# Side-chain substitutions at a minibinder interface with YabP

## The starting interface

The starting design is a 74-residue minibinder modelled against the sporulation protein YabP from Eubacteriales.

Target sequence, possibly a single domain: MNDTNNRVPVKLNGQDVNIQNREKIKVTGVNDIIGFDETFVDIETELGKMLIRGEGLKIARLSLEQHELVINGYVYSCEYEDTNKNKKGIVGRIFR

Starting binder sequence: PDPNRNYSISVEAEKGTPIRAKAQRRDGRLFVLAWDKKGNVAFFSVPASDKSQTHKVTVGGKDVTITIDPEKLQ

Folding the sequences together gives this model.
């Protein structure tokens, strides 16, 4: 029995990130919501963990069945967080 | 409130209306997210408390009552 299907979904379900006027962000391919407040939203996606930062963030839509998330608020950034990245990398630069 | 306190969340909705919910504590507040299968959401925050809290919100035009209970310490 081959487990290729567990790894094989190289057919990504189509992940898009759409930011409208820095006041709405729509993300597809969302598999779980991990953390949230008005300054950030942290999610698991088909392409890895993602951190969305901003101000006044409010989750406006969420369907894990359709893999969709919509957030209203002023968007600062949308960043993939790789756990194997150089530890002095992006996080160190953000806090300096 | 105690920064290590755990909370439980329960949801009451109109019959036949499955609603899921999560809450997270950040900086003395509880951020609450409730959603249905159609993608409708209620998202709000309240101060963290050592007392039970009950909040009425709307998800997809349906009334939803969310109760947040602090768990006992130790």
């Amino acid at each position: 029995m081959n487990d290729t299907n567990n790894r094989v979904p190289v057919k990504l379900n189509g992940q898009d990130v759409n930011i409208q006027n820095r006041e709405k962000i729509k993300v597809t391919g969302v598999n779980d919501i991990i953390g949230f407040d008005e300054t950030f939203v942290d999610i698991e996606t088909e392409l890895g963990k993602m951190l969305i930062r901003g101000e006044g963030l409010k989750i406006a839509r969420l369907s894990l069945e359709q893999h969709e998330l919509v957030i209203n608020g002023y968007v600062y950034s949308c960043e993939y967080e790789d756990t194997n990245k150089n530890k002095k990398g992006i996080v160190g630069r953000i806090f300096r | 409130p105690d920064p290590n306190r755990n909370y439980s969340i329960s949801v009451e909705a109109e019959k036949g209306t499955p609603i899921r919910a999560k809450a997270q504590r950040r900086d003395g507040r509880l951020f609450v997210l409730a959603w249905d299968k159609k993608g409708n959401v209620a998202f709000f925050s309240v101060p963290a408390s050592d007392k039970s809290q009950t909040h009425k919100v709307t998800v997809g035009g349906k009334d939803v009552t969310i109760t947040i209970d602090p768990e006992k310490l130790q």

Binder strands 2, 3 and 4 face two stretches of the target, around F36 and L62. Binder F31, L33, W35, V41 and F43 cover a largely hydrophobic surface that includes target I33, F36, I59 and L62. On one side, binder K22 forms a salt bridge with target D32. On the other, the backbone of binder K38 and G39 hydrogen-bonds to target R61 and L62.

All structures and effects described here are computational predictions, and none has been confirmed by experiment. Substitutions are always in the binder, and each variant is built on and compared with the reference, the best design up to that point.

## The central strands and the adjoining loop

With L to W at position 33, predicted binding is much weaker. This strand 3 leucine lies among target I33, F36, I59 and L62, whereas the tryptophan variant cannot be placed reliably on the target. The indole is probably too large for the space.

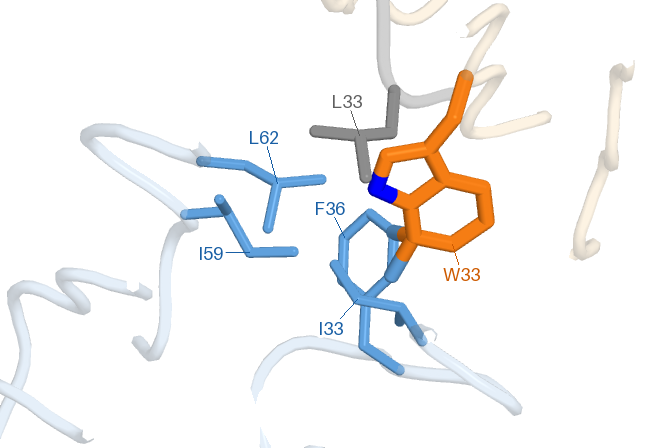
L to W at position 33 beside target I33, F36, I59 and L62, with the old side chain gray, the new one orange and target residues blue. Dashes in these pictures mark polar contacts in a single prediction; a bond that most other predictions lack is treated as absent in the text.

Combining Q to R at position 24 with K to M at position 37 improves the modelled interface, and this variant becomes the reference. On strand 2, arginine keeps glutamine's hydrogen bond to the target I34 backbone and its contact with F36, but loses contact with G35. In the loop, methionine rests against target E65, which lysine only grazed. This comparison cannot assign the gain to either substitution.

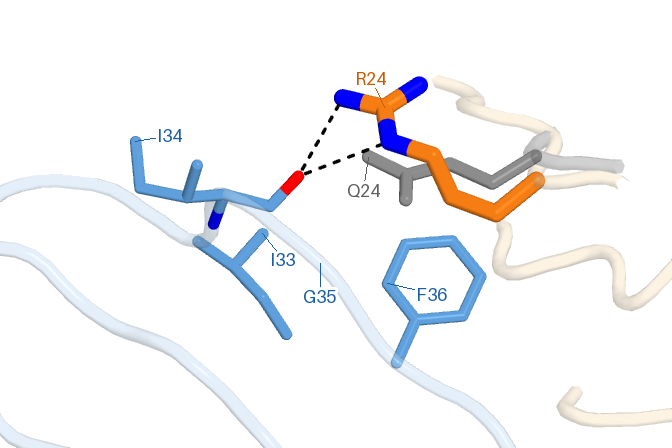
Q to R at position 24, with target I33, I34, G35 and F36.

W to F at position 35 is disfavored by the calculation. Both rings reach from strand 3 to target L62 and L64, so the contacts offer no clear explanation. The broader indole may cover these leucines more completely.

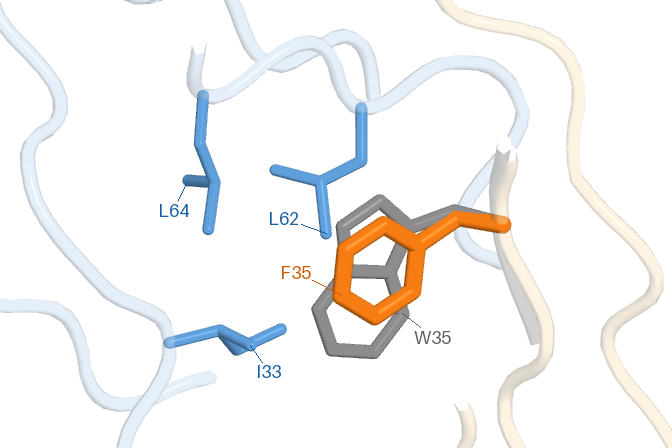
W to F at position 35, with target I33, L62 and L64.

K to Y at position 22 is predicted to be strongly deleterious. The strand 2 lysine pairs with target D32, hydrogen-bonds to the I33 backbone and lies against F36. Tyrosine yields no dependable model of the complex, plausibly because a rigid, uncharged ring cannot reproduce this arrangement.

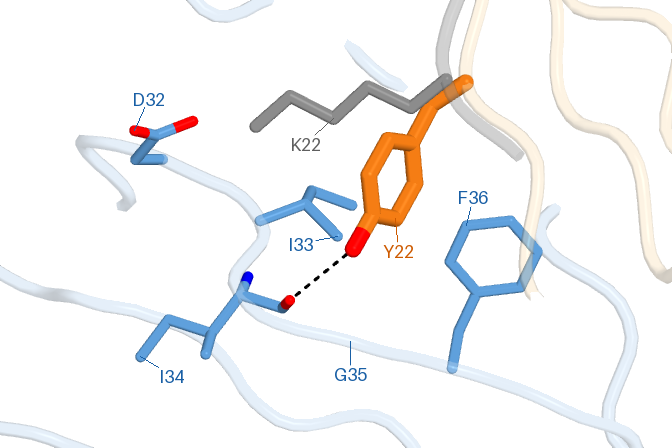
K to Y at position 22, with target residues D32 through F36.

The modelled interface deteriorates when D to N at position 36 accompanies M to N at position 37. Position 36, on strand 3, makes little contact in either form, while N37 gives up methionine's packing against target E65. Farther away, binder R24 gains contact with target F40 but loses its hydrogen bond to the I34 backbone. Either loss could contribute, and the two substitutions cannot be separated.

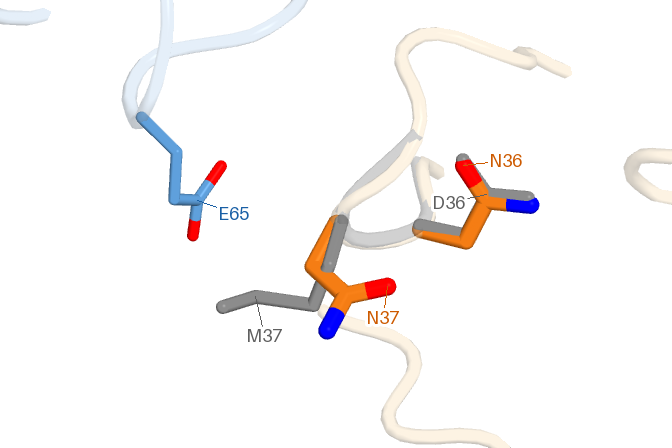
D to N at position 36 and M to N at position 37, with target E65.

## The residues surrounding target F36

F to L at position 43 makes predicted binding much weaker. The strand 4 phenylalanine contacts target F36, K58 and I59, and with leucine the binder's placement becomes uncertain. Hydrophobicity alone appears insufficient without the ring's reach and flat face.

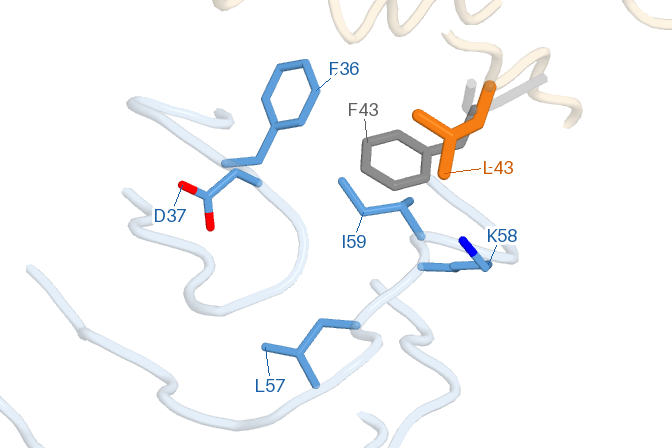
F to L at position 43, with target F36, K58, I59 and their neighbors.

The calculation strongly disfavors F to H at position 31. Phenylalanine on strand 3 lies along target F36, D37 and E38. Histidine no longer reaches E38, and a new contact between binder F43 and target D37 does not compensate. The smaller, more polar ring is probably a poorer cover for this surface.

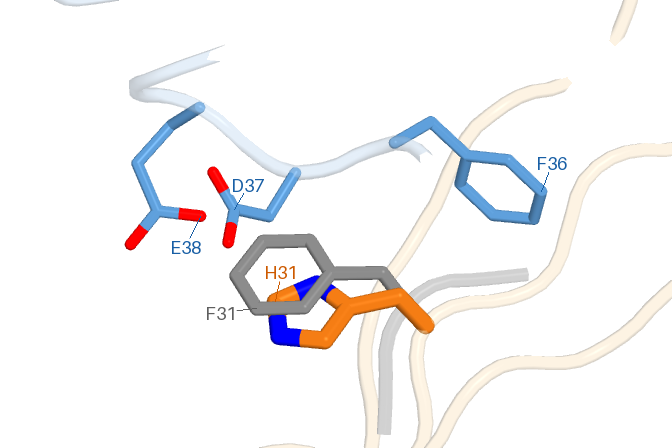
F to H at position 31, with target F36, D37 and E38.

K to R at position 22 is predicted to be neutral, and the reference keeps lysine. Arginine preserves the salt bridge to target D32, the hydrogen bond to the I33 backbone and the contact with F36. Either long, positively charged side chain appears to serve.

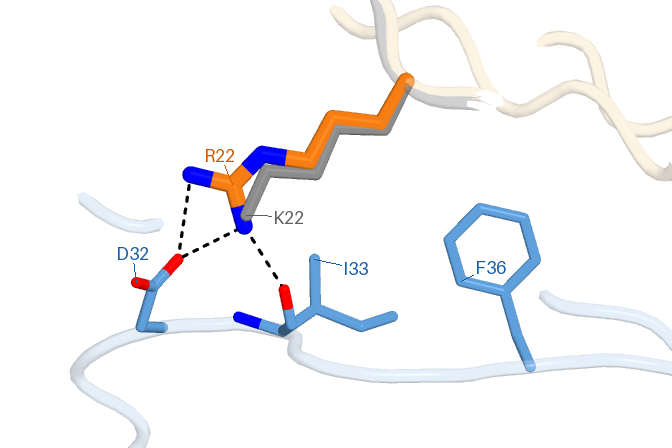
K to R at position 22, with target D32, I33 and F36.

With K to A at position 22, the modelled interface deteriorates sharply. Alanine still touches target F36 but loses the polar interactions with D32 and I33. Since alanine is unlikely to cause crowding, the result points to those interactions as lysine's main contribution.

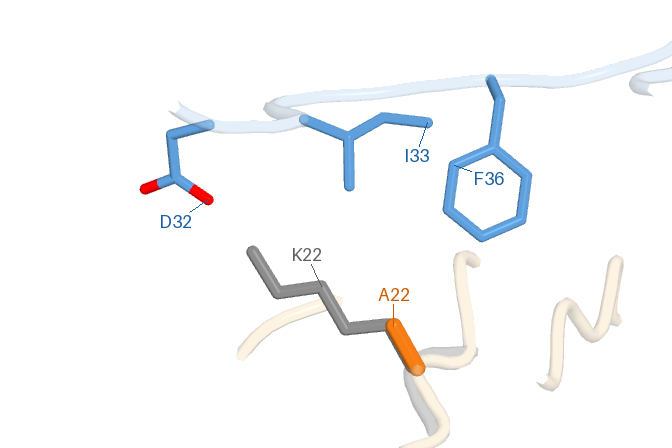
K to A at position 22, with target D32, I33 and F36.

Predicted binding is weaker after L to I at position 33. Isoleucine retains contact with target F36 and I59 but not I33, and binder R24 loses its hydrogen bond to the target I34 backbone. The two side chains are isomers, so branching nearer the backbone is a likelier cause than size.

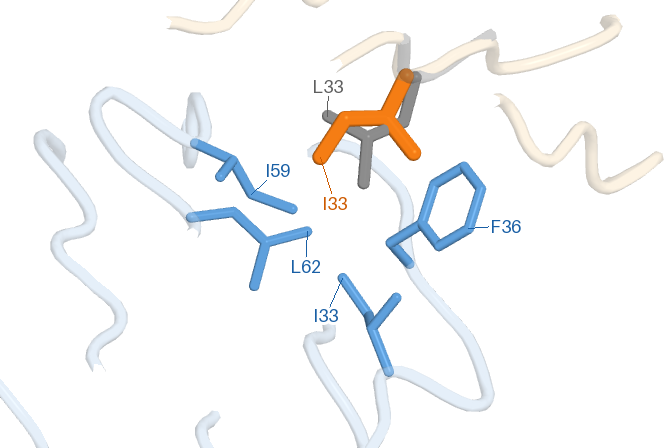
L to I at position 33, with target I33, F36, I59 and L62.

F to I at position 43 is heavily disfavored by the calculation. Without the ring that meets target F36, K58 and I59, no convincing bound arrangement emerges. Isoleucine thus behaves like leucine, supporting a preference for an aromatic residue here.

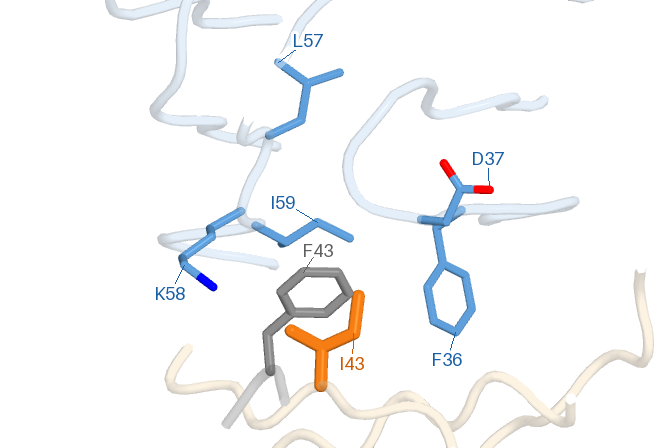
F to I at position 43, with target F36, K58, I59 and their neighbors.

Together, F to H at position 31 and L to F at position 33 are predicted to be highly deleterious. The original residues both contact target F36, and the variant's position is too uncertain to assign new contacts. H31 was already strongly disfavored alone, so any added cost of phenylalanine at position 33 remains unresolved.

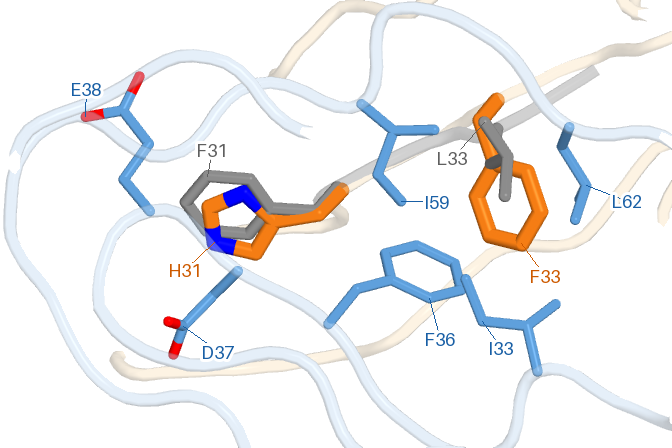
F to H at position 31 and L to F at position 33, superimposed on the earlier design's pose, with target I33, F36, D37, E38, I59 and L62.

K to L at position 22 gives much weaker predicted binding. Leucine maintains contact with target F36 but cannot make the salt bridge to D32 or the hydrogen bond to I33. Binder F43 also loses contact with target I59. A nonpolar side chain larger than alanine apparently still cannot replace the charged tip.

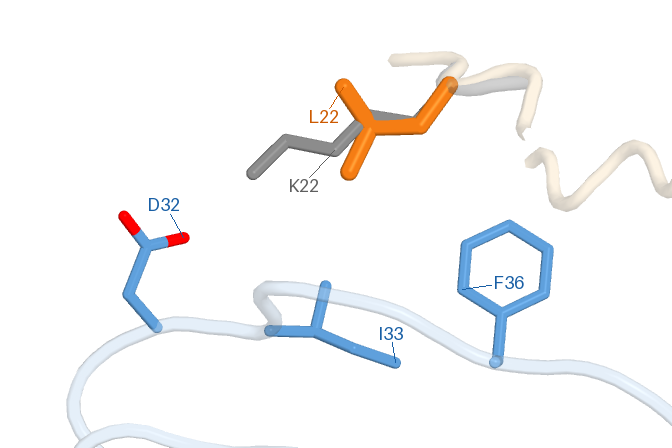
K to L at position 22, with target D32, I33 and F36.

F to Y at position 31 leaves predicted binding essentially unchanged and is not carried forward. Tyrosine spans target F36, D37 and E38 just as phenylalanine does. Set beside histidine, this suggests that the six-membered ring matters and that an added hydroxyl is tolerated.

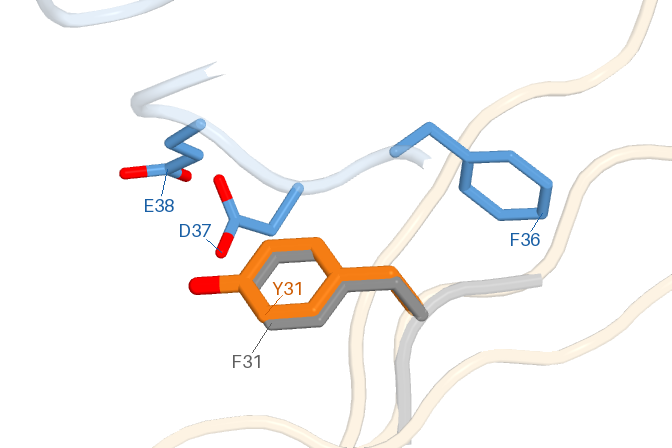
F to Y at position 31, with target F36, D37 and E38.

## The loop facing target E65

M to K at position 37 is favored by the calculation and enters the reference. The restored lysine lies against target E65, as methionine did, and adds a backbone hydrogen bond to S63. Its charge may also suit the nearby glutamate, although no salt bridge is modelled. This design differs from the start only by R24, so the arginine is predicted to be beneficial without the methionine that first accompanied it.

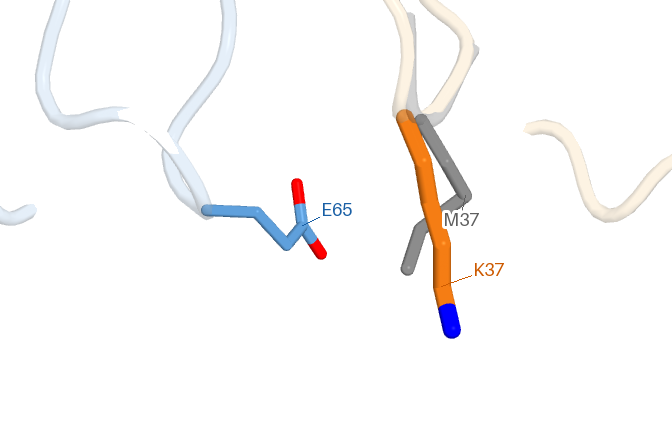
M to K at position 37, with target E65.

## Binder strands 2 and 3

With A to V at position 23, predicted binding is stronger, and the variant becomes the reference. Both residues make only marginal contact with target F36, leaving the gain unexplained by contacts. Valine favors β structure and may steady strand 2 between binder K22 and R24.

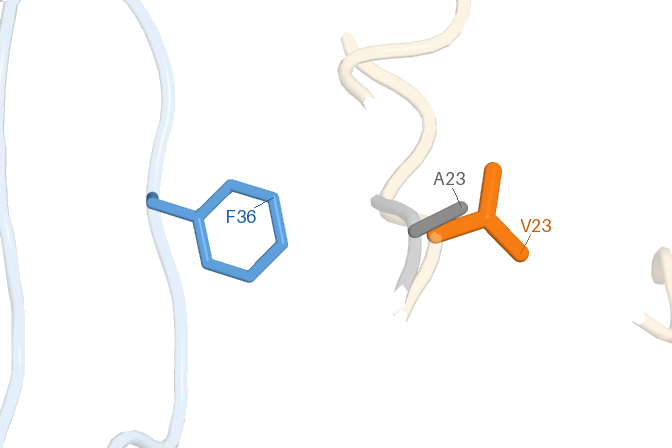
A to V at position 23, with target F36.

Pairing K to R at position 22 with F to L at position 31 causes the modelled interface to deteriorate greatly. Arginine keeps the polar interactions with target D32 and I33 but loses contact with F36, while leucine falls short of target E38. Because R22 was neutral in an earlier reference, loss of the ring is the likelier cause, although L31 is not examined alone.

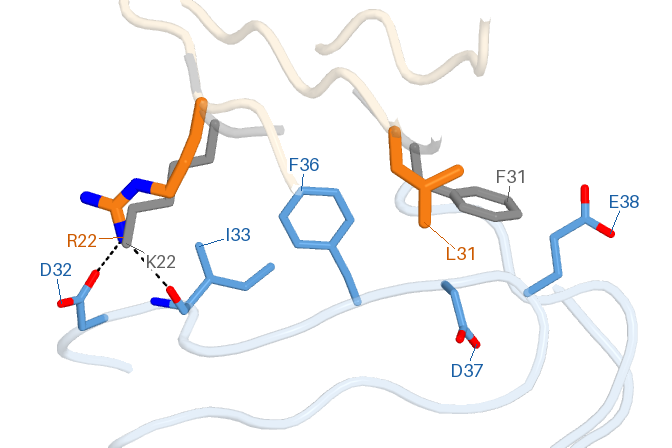
K to R at position 22 and F to L at position 31, with target D32, I33, F36, D37 and E38.

## The interface as a whole

The best design carries A to V at position 23 and Q to R at position 24, with position 37 back at its original lysine. Its complex is modelled with confidence, and its predicted binding is much stronger than that of the starting design.

Final binder sequence: PDPNRNYSISVEAEKGTPIRAKVRRRDGRLFVLAWDKKGNVAFFSVPASDKSQTHKVTVGGKDVTITIDPEKLQ

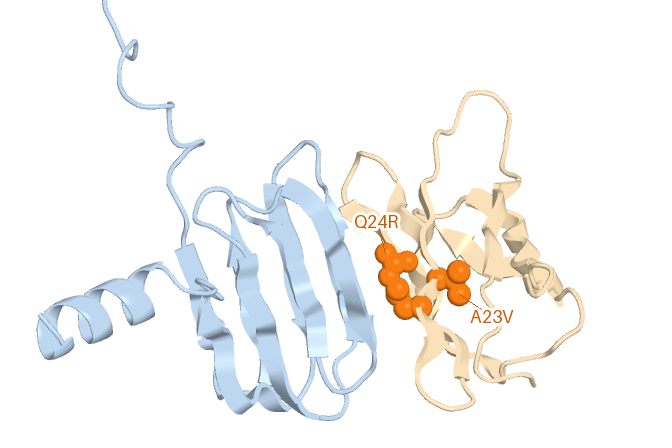
The whole final complex, with the target pale blue, the binder pale orange and the side chains that differ from the start as orange spheres.

The predictions favor a binder that surrounds target F36 with closely fitted side chains: phenylalanine or tyrosine at position 31, leucine at 33 and phenylalanine at 43. Beside this cluster, they favor lysine or arginine at 22 to engage target D32 and the I33 backbone. Valine at 23 and arginine at 24 are preferred along the same strand, as are tryptophan at 35 over target L62 and L64 and lysine at 37 beside target E65. The final model also includes a salt bridge from binder R26 to target D37, packing by binder V41, and backbone hydrogen bonds from binder K38 and G39, but no variant probes these positions.

The substitutions most clearly disfavored remove the positive charge at 22, put histidine at 31, enlarge 33 to tryptophan or replace the ring at 43 with an aliphatic side chain. Even isoleucine at 33 and phenylalanine at 35 weaken predicted binding, suggesting that this surface selects for side-chain shape as well as hydrophobicity.